# Shaping a minibinder for the bacterial ribonuclease P protein

The target is the protein component of bacterial ribonuclease P: MDKRCSERFPRRLRILGTSDYRAIYEDGQKVASRRFVLFVRRNRLGHLRLGITVSRRIGKAVVRNRIKRLLREVFRRAQAEIPDSFDLVVNATQGCAGARYDSLHAEFLAAVQKAARLWGGA

The starting design is a 90-residue minibinder: DEAAAIMRAMLADLDDLRRAVETGDPRKIVFDGDDDDDDDDDGGGESSEARLSLYATMYRVAMPYAREYARANPDSERATRLLADYLASQ

Co-folded model of the target and the binder:
Amino acid sequence: MDKRCSERFPRRLRILGTSDYRAIYEDGQKVASRRFVLFVRRNRLGHLRLGITVSRRIGKAVVRNRIKRLLREVFRRAQAEIPDSFDLVVNATQGCAGARYDSLHAEFLAAVQKAARLWGGA
Amino acid sequence: DEAAAIMRAMLADLDDLRRAVETGDPRKIVFDGDDDDDDDDDGGGESSEARLSLYATMYRVAMPYAREYARANPDSERATRLLADYLASQ
Repeated sequence: MDKRCSERFPRRLRILGTSDYRAIYEDGQKVASRRFVLFVRRNRLGHLRLGITVSRRIGKAVVRNRIKRLLREVFRRAQAEIPDSFDLVVNATQGCAGARYDSLHAEFLAAVQKAARLWGGA
Repeated sequence: DEAAAIMRAMLADLDDLRRAVETGDPRKIVFDGDDDDDDDDDGGGESSEARLSLYATMYRVAMPYAREYARANPDSERATRLLADYLASQ
């Protein structure tokens, strides 16, 4: 497997700016899952973008980095299943510590699908 | 119930966000973009002030959910205290 993060998660797929995060928190739809809260805002980029936030309270750096690594992989594999152009911010909770990939993947897709319905509704 | 689930998930983070804004400590929340071997923020030249402003936004946008949760769960000391602290800080 290729170990280079930029090839699997290039900067164009990452939410990097504070102003973008603020807009997503202010205007986005919010969906709770067992292990995270998802904030979703439609964009005009023609593709998905991912942001991840992890409180230092959740654990040591190794735990926090594992959470980020899992969520990046979930996002990478889920892209083909999400036709919308969304900015997605995952606010990880304590439930992500020790979480299994397949559980996060299922929860993430379900949360995005729910958020998409909210954007489509009144 | 969705509002309860959102607030149960966010309550601990809200305490961290409030304290980070009050003490001016921008290190409470780690954002994506870090290398696995490095906890430093490498999202570019963003200042601590920009980070703290974002924390304040995150805290503010969660307050309607905290109010809804506290109303539905009047025995929750944590939610009641969080809401009281927010109102006092306005």

The site combines exposed strands with helices rich in basic residues. Binder residues 29 to 32 run alongside target I52 to S55, pairing backbone to backbone, and lead into an acidic loop. The binder's first helix stretches from target A32 to R57, while its second lies along target T18, Y21, R22 and Y25 and continues to K30.

All structures and binding effects described here are computed, not measured. Each candidate carries mutations in the binder and is compared with the best design so far, called the reference.

## The two helices facing the target

Under D16R/T57Y, interaction with the target is predicted to be strongly disfavoured. In the reference, binder D16 hydrogen-bonds to target S55 and forms a salt bridge with R57, while binder T57 rests against target R22 and E26. The candidate has no reliable pose to inspect. Charge repulsion at position 16 and crowding at 57 are both plausible causes.

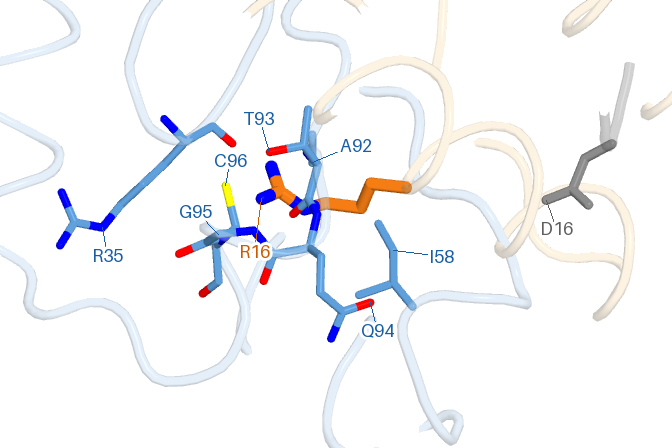
D16R overlaid on the reference pose near target R35, I58 and T93, with the old side chain gray, the new one orange and target residues blue. Dashes in these pictures mark polar contacts in a single prediction; the text counts only contacts that most of the models share.

The E2D/T57G/Y65E variant is predicted to bind far worse. It cannot be placed on the target with confidence, so only the old contacts offer clues. The mutations shorten the acid that pairs with target K114, delete the side chain lying against target R22 and E26, and remove the aromatic ring from beside target K30. Glycine may also loosen the second helix.

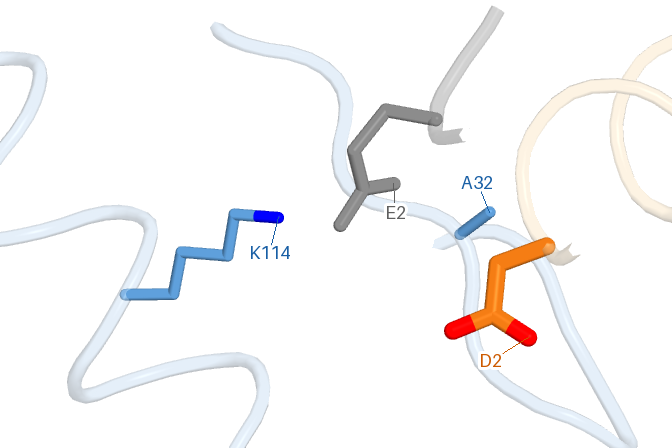
E2D overlaid on the reference pose, with target A32 and K114.

## The paired strand and its flanking loops

The binder bearing A9G/K28A outperforms the reference in the model, and both mutations are carried forward. Position 9 only grazes target V37 and T93, before and after. Position 28 holds target R56 through a backbone hydrogen bond, which alanine preserves. Removing a positive charge beside a basic surface may help, and binder R27 now settles against target R56 despite their like charges. Neither mutation is tested alone.

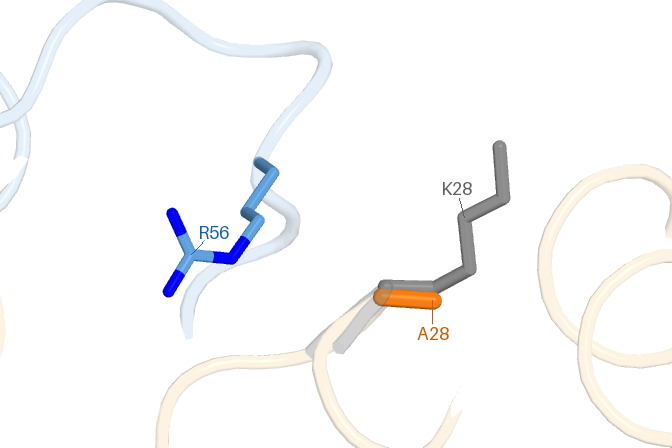
K28A beside target R56.

Set against the new reference, R27S/A50S is predicted to be worse. Binder S27 keeps the backbone hydrogen bond to target R56 but loses arginine's packing, while S50 gains a hydrogen bond to target T18. Less repulsion and an extra hydrogen bond sound attractive, yet the lost surface contact may count for more.

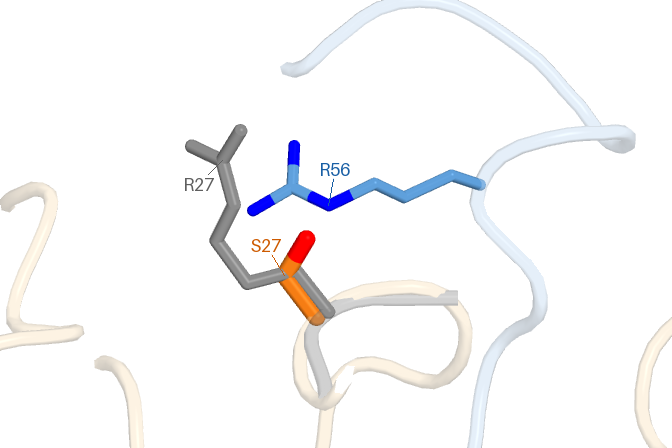
R27S beside target R56.

With R27W/I29L/D38M, binding is expected to be disfavoured. Tryptophan also keeps the backbone bond to target R56 without reproducing the packing, and leucine covers target T53 and S55 as isoleucine does. Methionine gives up binder D38's salt bridge to target R64 and its contacts with target A61. The losses at 27 and 38 offer the readiest explanation.

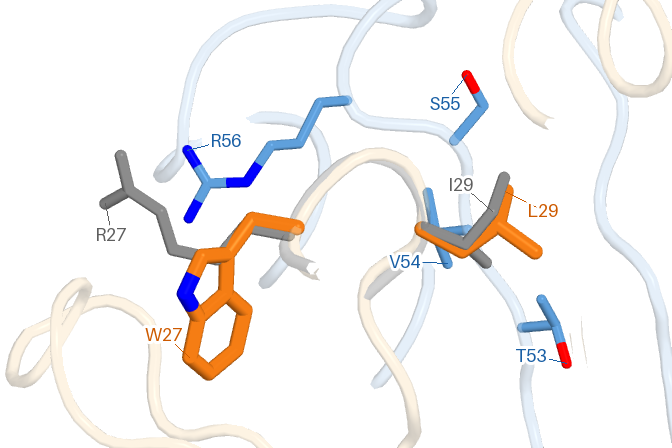
I29L and R27W along target T53, V54, S55 and R56.

Predicted binding is far worse for D32V/A50N/T57Y, which finds no convincing pose. In the reference, binder D32 pairs with the backbone of target I52 and forms a salt bridge with target R72, a bridge valine cannot make. Binder A50 has little contact to lose. T57Y appears in a second large setback, though again in company that could explain it.

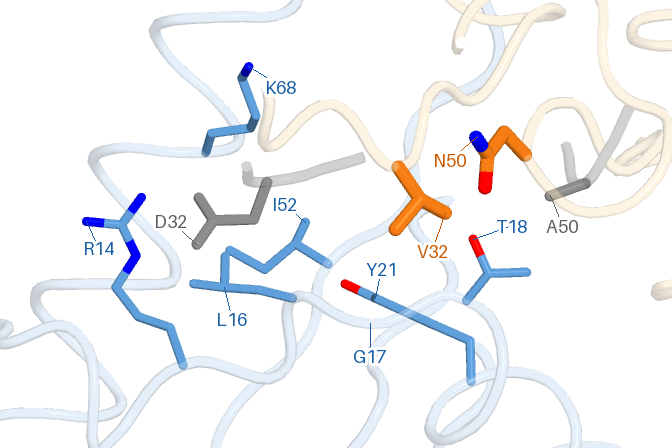
D32V and A50N overlaid on the reference pose, with target residues including T18, Y21, I52 and K68.

The binder bearing D40E performs much like the reference in the calculation and is not retained. Neither acid makes lasting contact with the target from this loop position, so a longer side chain with the same charge probably has little to change.

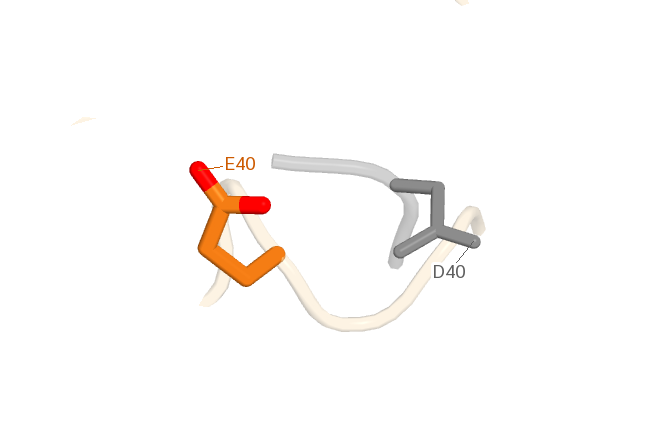
D40E with the old binder overlaid on the new pose and no target residue close enough to draw.

## Across the target's sheet

For A62I against the reference, the prediction is far better, and this candidate becomes the reference. Alanine at this position on the second helix has no stable contact, whereas isoleucine reaches target K30 and F39. As the only mutation, it earns the credit. Its branched hydrocarbon probably fills a gap between the phenylalanine ring and the nonpolar stem of the lysine.

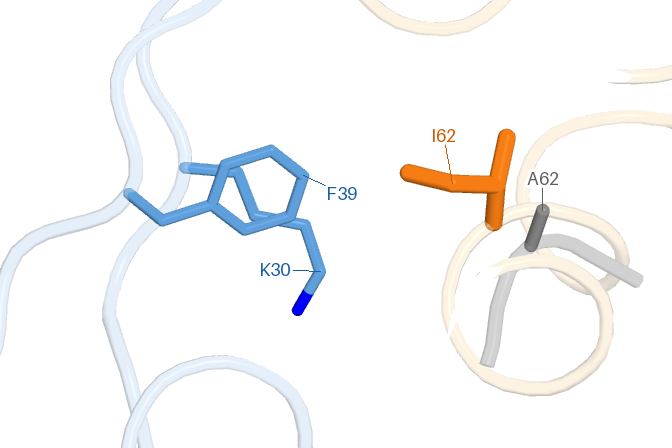
A62I with target K30 and F39.

Under A5V/M10Q, predicted binding is essentially unaffected, and the reference stays. Position 5 loses a glancing contact with target A32. Binder M10 lies against target V37, F39 and N91, while its glutamine replacement touches A32 instead. Binder E2 and I6 shift toward target R34, so the first helix seems to exchange one set of contacts for a comparable one.

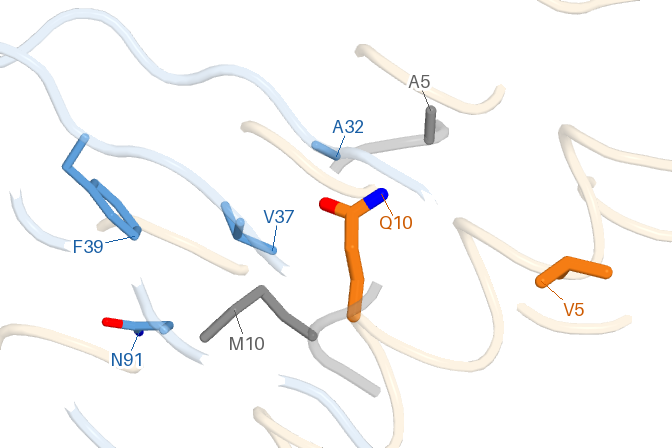
M10Q and A5V with target A32, V37, F39 and N91.

The D40E/Y65H/T80V variant is expected to bind far worse, and its placement is uncertain. Of the three original residues, only binder Y65 has a steady partner, target K30. D40E made little difference alone, which points toward the smaller ring at 65, an effect of T80V on the binder's third helix, or the combination. The contacts cannot settle it.

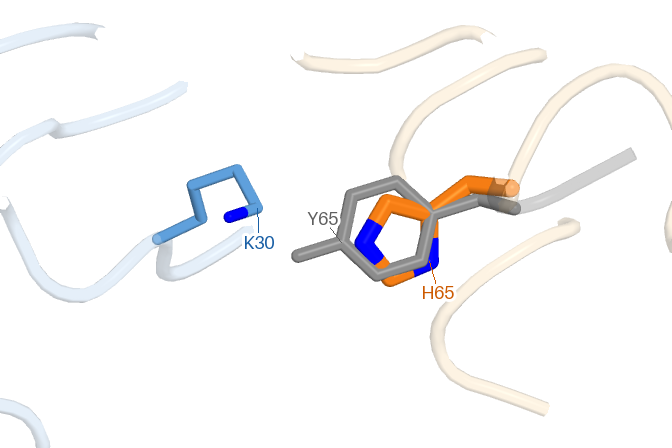
Y65H beside target K30.

The binder bearing Y55F/Y65H roughly matches the reference in the model and is not adopted. Position 55 has no persistent target contact with either ring, and histidine at 65 still leans on target K30. Histidine can therefore be tolerated, shifting suspicion for the previous result toward T80V or that particular combination.

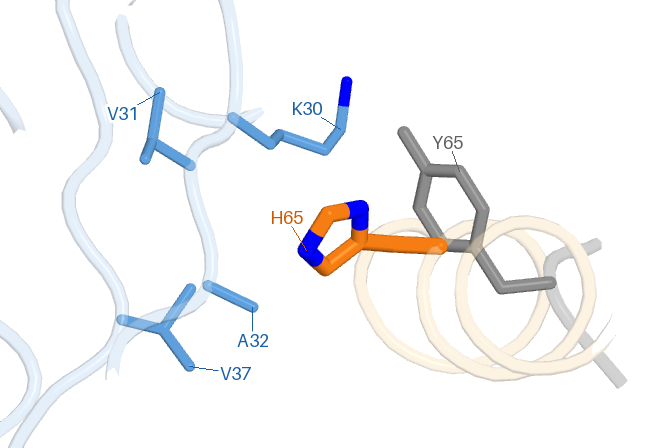
Y65H with target K30, V31, A32 and V37.

## Around target Y21, Y25 and N91

Compared with the reference, V30M/F31M/T57D is predicted to be far worse. Binder V30 pairs with the backbone of target V54 and contacts R56 and R64, but methionine only skims that strand. Binder M31 keeps target Y21 and loses T53. Binder D57 gains a salt bridge to target R22 at the price of sitting near acidic E26. Both a loosened strand and charge repulsion could contribute.

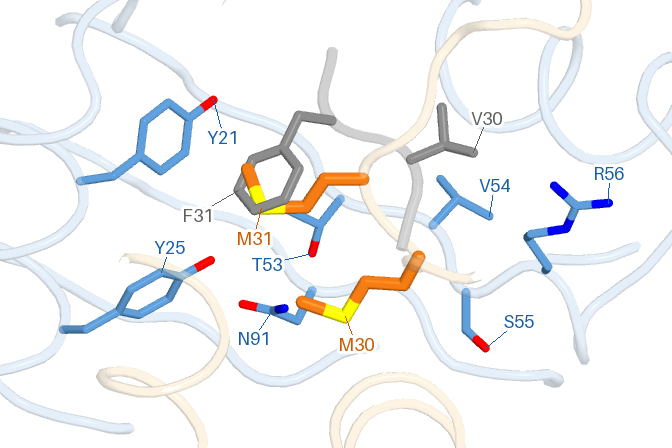
V30M and F31M with target residues including Y21, T53, V54 and R56.

Under D13Q/A50E/Y65F, interaction is predicted to be favoured, and all three mutations enter the reference. Binder Q13 surrenders aspartate's salt bridge to target R57, but keeps a hydrogen bond to N91, adds bonds to the backbone of N91 and A92, and touches T93. Binder F65 spreads from target K30 onto V31 and A32, while position 50 remains peripheral. Longer reach at 13 and broader packing at 65 are plausible contributors, though neither is isolated.

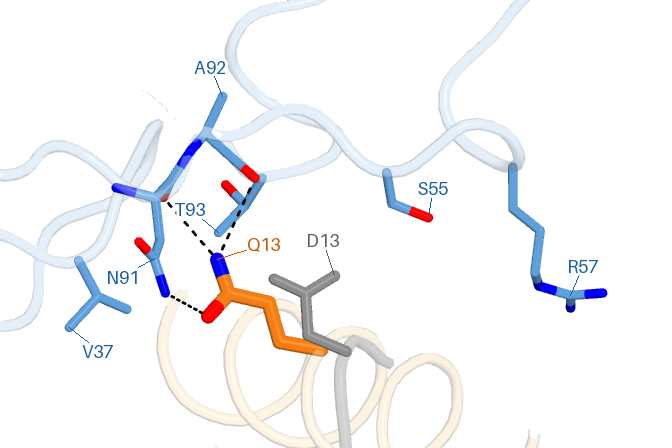
D13Q with target residues including R57, N91, A92 and T93.

The L54D variant is predicted to bind worse. Binder L54 nestles among target T18, Y21, R22 and Y25, and aspartate replaces all that packing with a salt bridge to R22. This single mutation suggests that even on a basic target, an opposite charge is a poor substitute for a hydrophobic side chain beside aromatic rings.

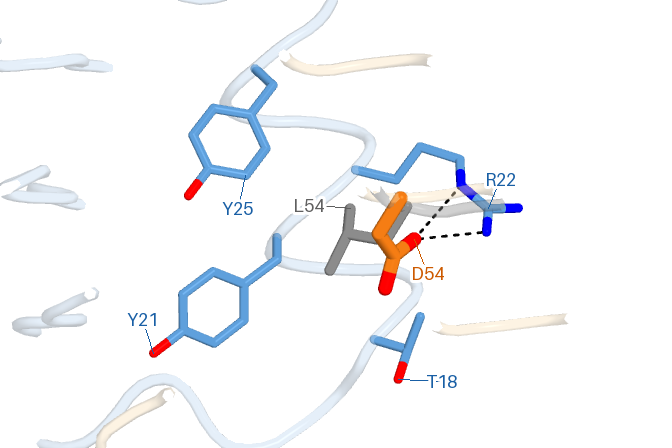
L54D with target T18, Y21, R22 and Y25.

The binder bearing F31N/M58H/V61F falls far below the reference in the model. Asparagine loses the phenyl ring's packing against target Y21 and T53, and nearby binder I29 loses its hold on target T53 and S55. Binder H58 stays on target Y25 and adds a hydrogen bond to N91; binder F61 also keeps Y25, exchanging target K30 for E26. The strand looks like the main casualty, although the helix mutations may share responsibility.

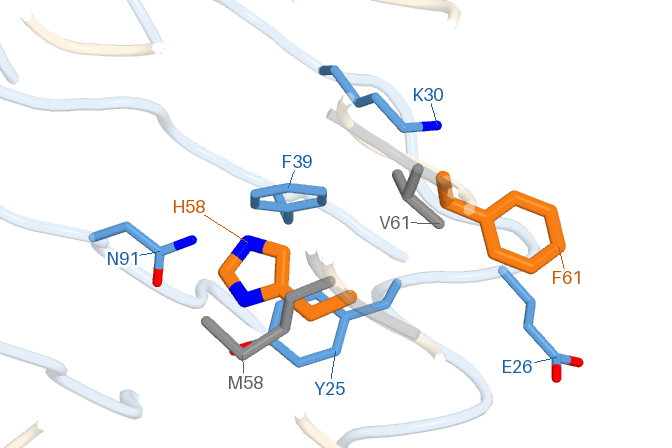
V61F and M58H with target Y25, E26, K30, F39 and N91.

For R19E/F31M/L54H versus the reference, the computed outcome is worse. Binder E19 turns a like-charge encounter with target R57 into a salt bridge. However, binder M31 only brushes the target, and H54 keeps target Y21 and Y25 while losing T18 and R22. Once again, a new charge pair appears unable to repay lost packing.

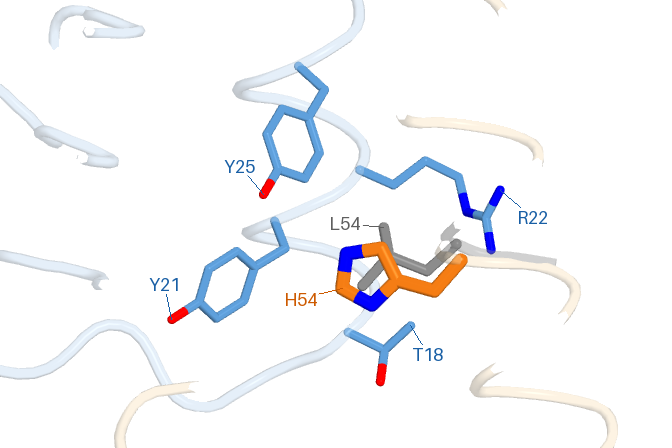
L54H with target T18, Y21, R22 and Y25.

## The patch from target K30 to A32

With Q13E/F65Y, interaction is expected to be about the same, so the reference is kept. Binder E13 still hydrogen-bonds to target N91, though glutamine's bonds to the target backbone disappear. Binder Y65 covers target K30, V31 and A32 and adds hydrogen bonds to the backbone of K30 and A32. The two changes may offset each other, or each may matter little.

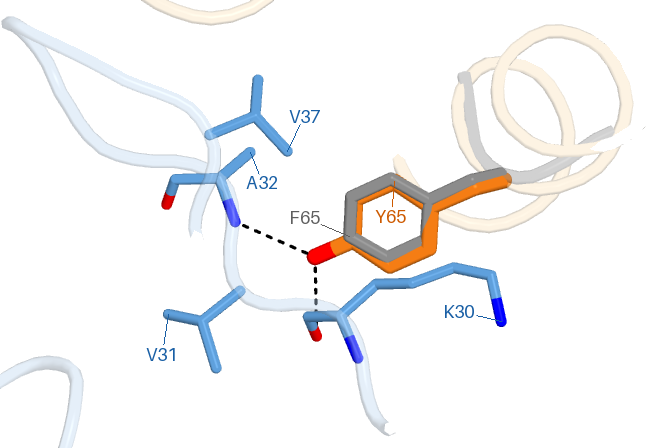
F65Y with target K30, V31, A32 and V37.

The R19L/F65D variant is predicted to bind worse. Binder L19 stays against target R57 without the like charge. Binder D65 forms a salt bridge with target K30 but no longer covers V31 and A32, and neighbouring binder residues V61 and Y69 lose contacts too. Removal of the ring seems the likelier cause.

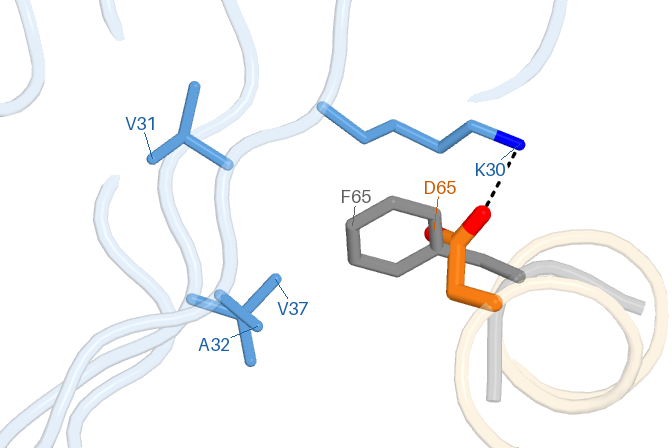
F65D with target K30, V31, A32 and V37.

## The interface as a whole

The best design combines A9G/D13Q/K28A/A50E/A62I/Y65F. Its interface is modelled with confidence, and it is predicted to bind far better than the starting design.

Its sequence is: DEAAAIMRGMLAQLDDLRRAVETGDPRAIVFDGDDDDDDDDDGGGESSEERLSLYATMYRVIMPFAREYARANPDSERATRLLADYLASQ

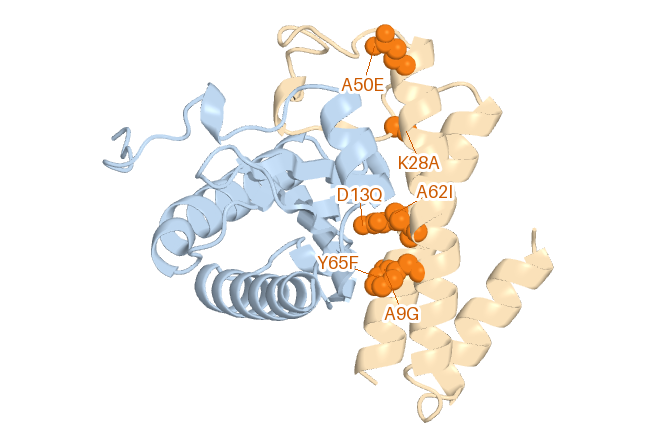
The final complex, with the target pale blue, the binder pale orange and side chains that differ from the start shown as orange spheres.

The predictions favour a paired strand flanked by hydrophobic packing. Binder positions 28, 30 and 32 make backbone hydrogen bonds to target R56, V54 and I52, with alanine sufficient at 28. Branched I29 and V30 and aromatic F31 supply the strand's packing. Every candidate that replaces F31 fares worse, although each carries other mutations.

On the binder's second helix, the models favour leucine at 54 against target Y21 and Y25, and isoleucine at 62 against target F39, the clearest single gain. Position 65 appears to suit a ring, with phenylalanine, tyrosine and histidine each accommodated in some setting. On the first helix, glutamine or glutamate at 13 provides a polar link to target N91.

Acids seem best placed where they complement this packing, as binder D16 and D32 do beside target R57 and R72. The predictions argue against trading packing for a salt bridge at 54, and probably at 65. They also suggest keeping binder T57, since tyrosine, glycine and aspartate there all accompany large predicted losses, though none is tested alone.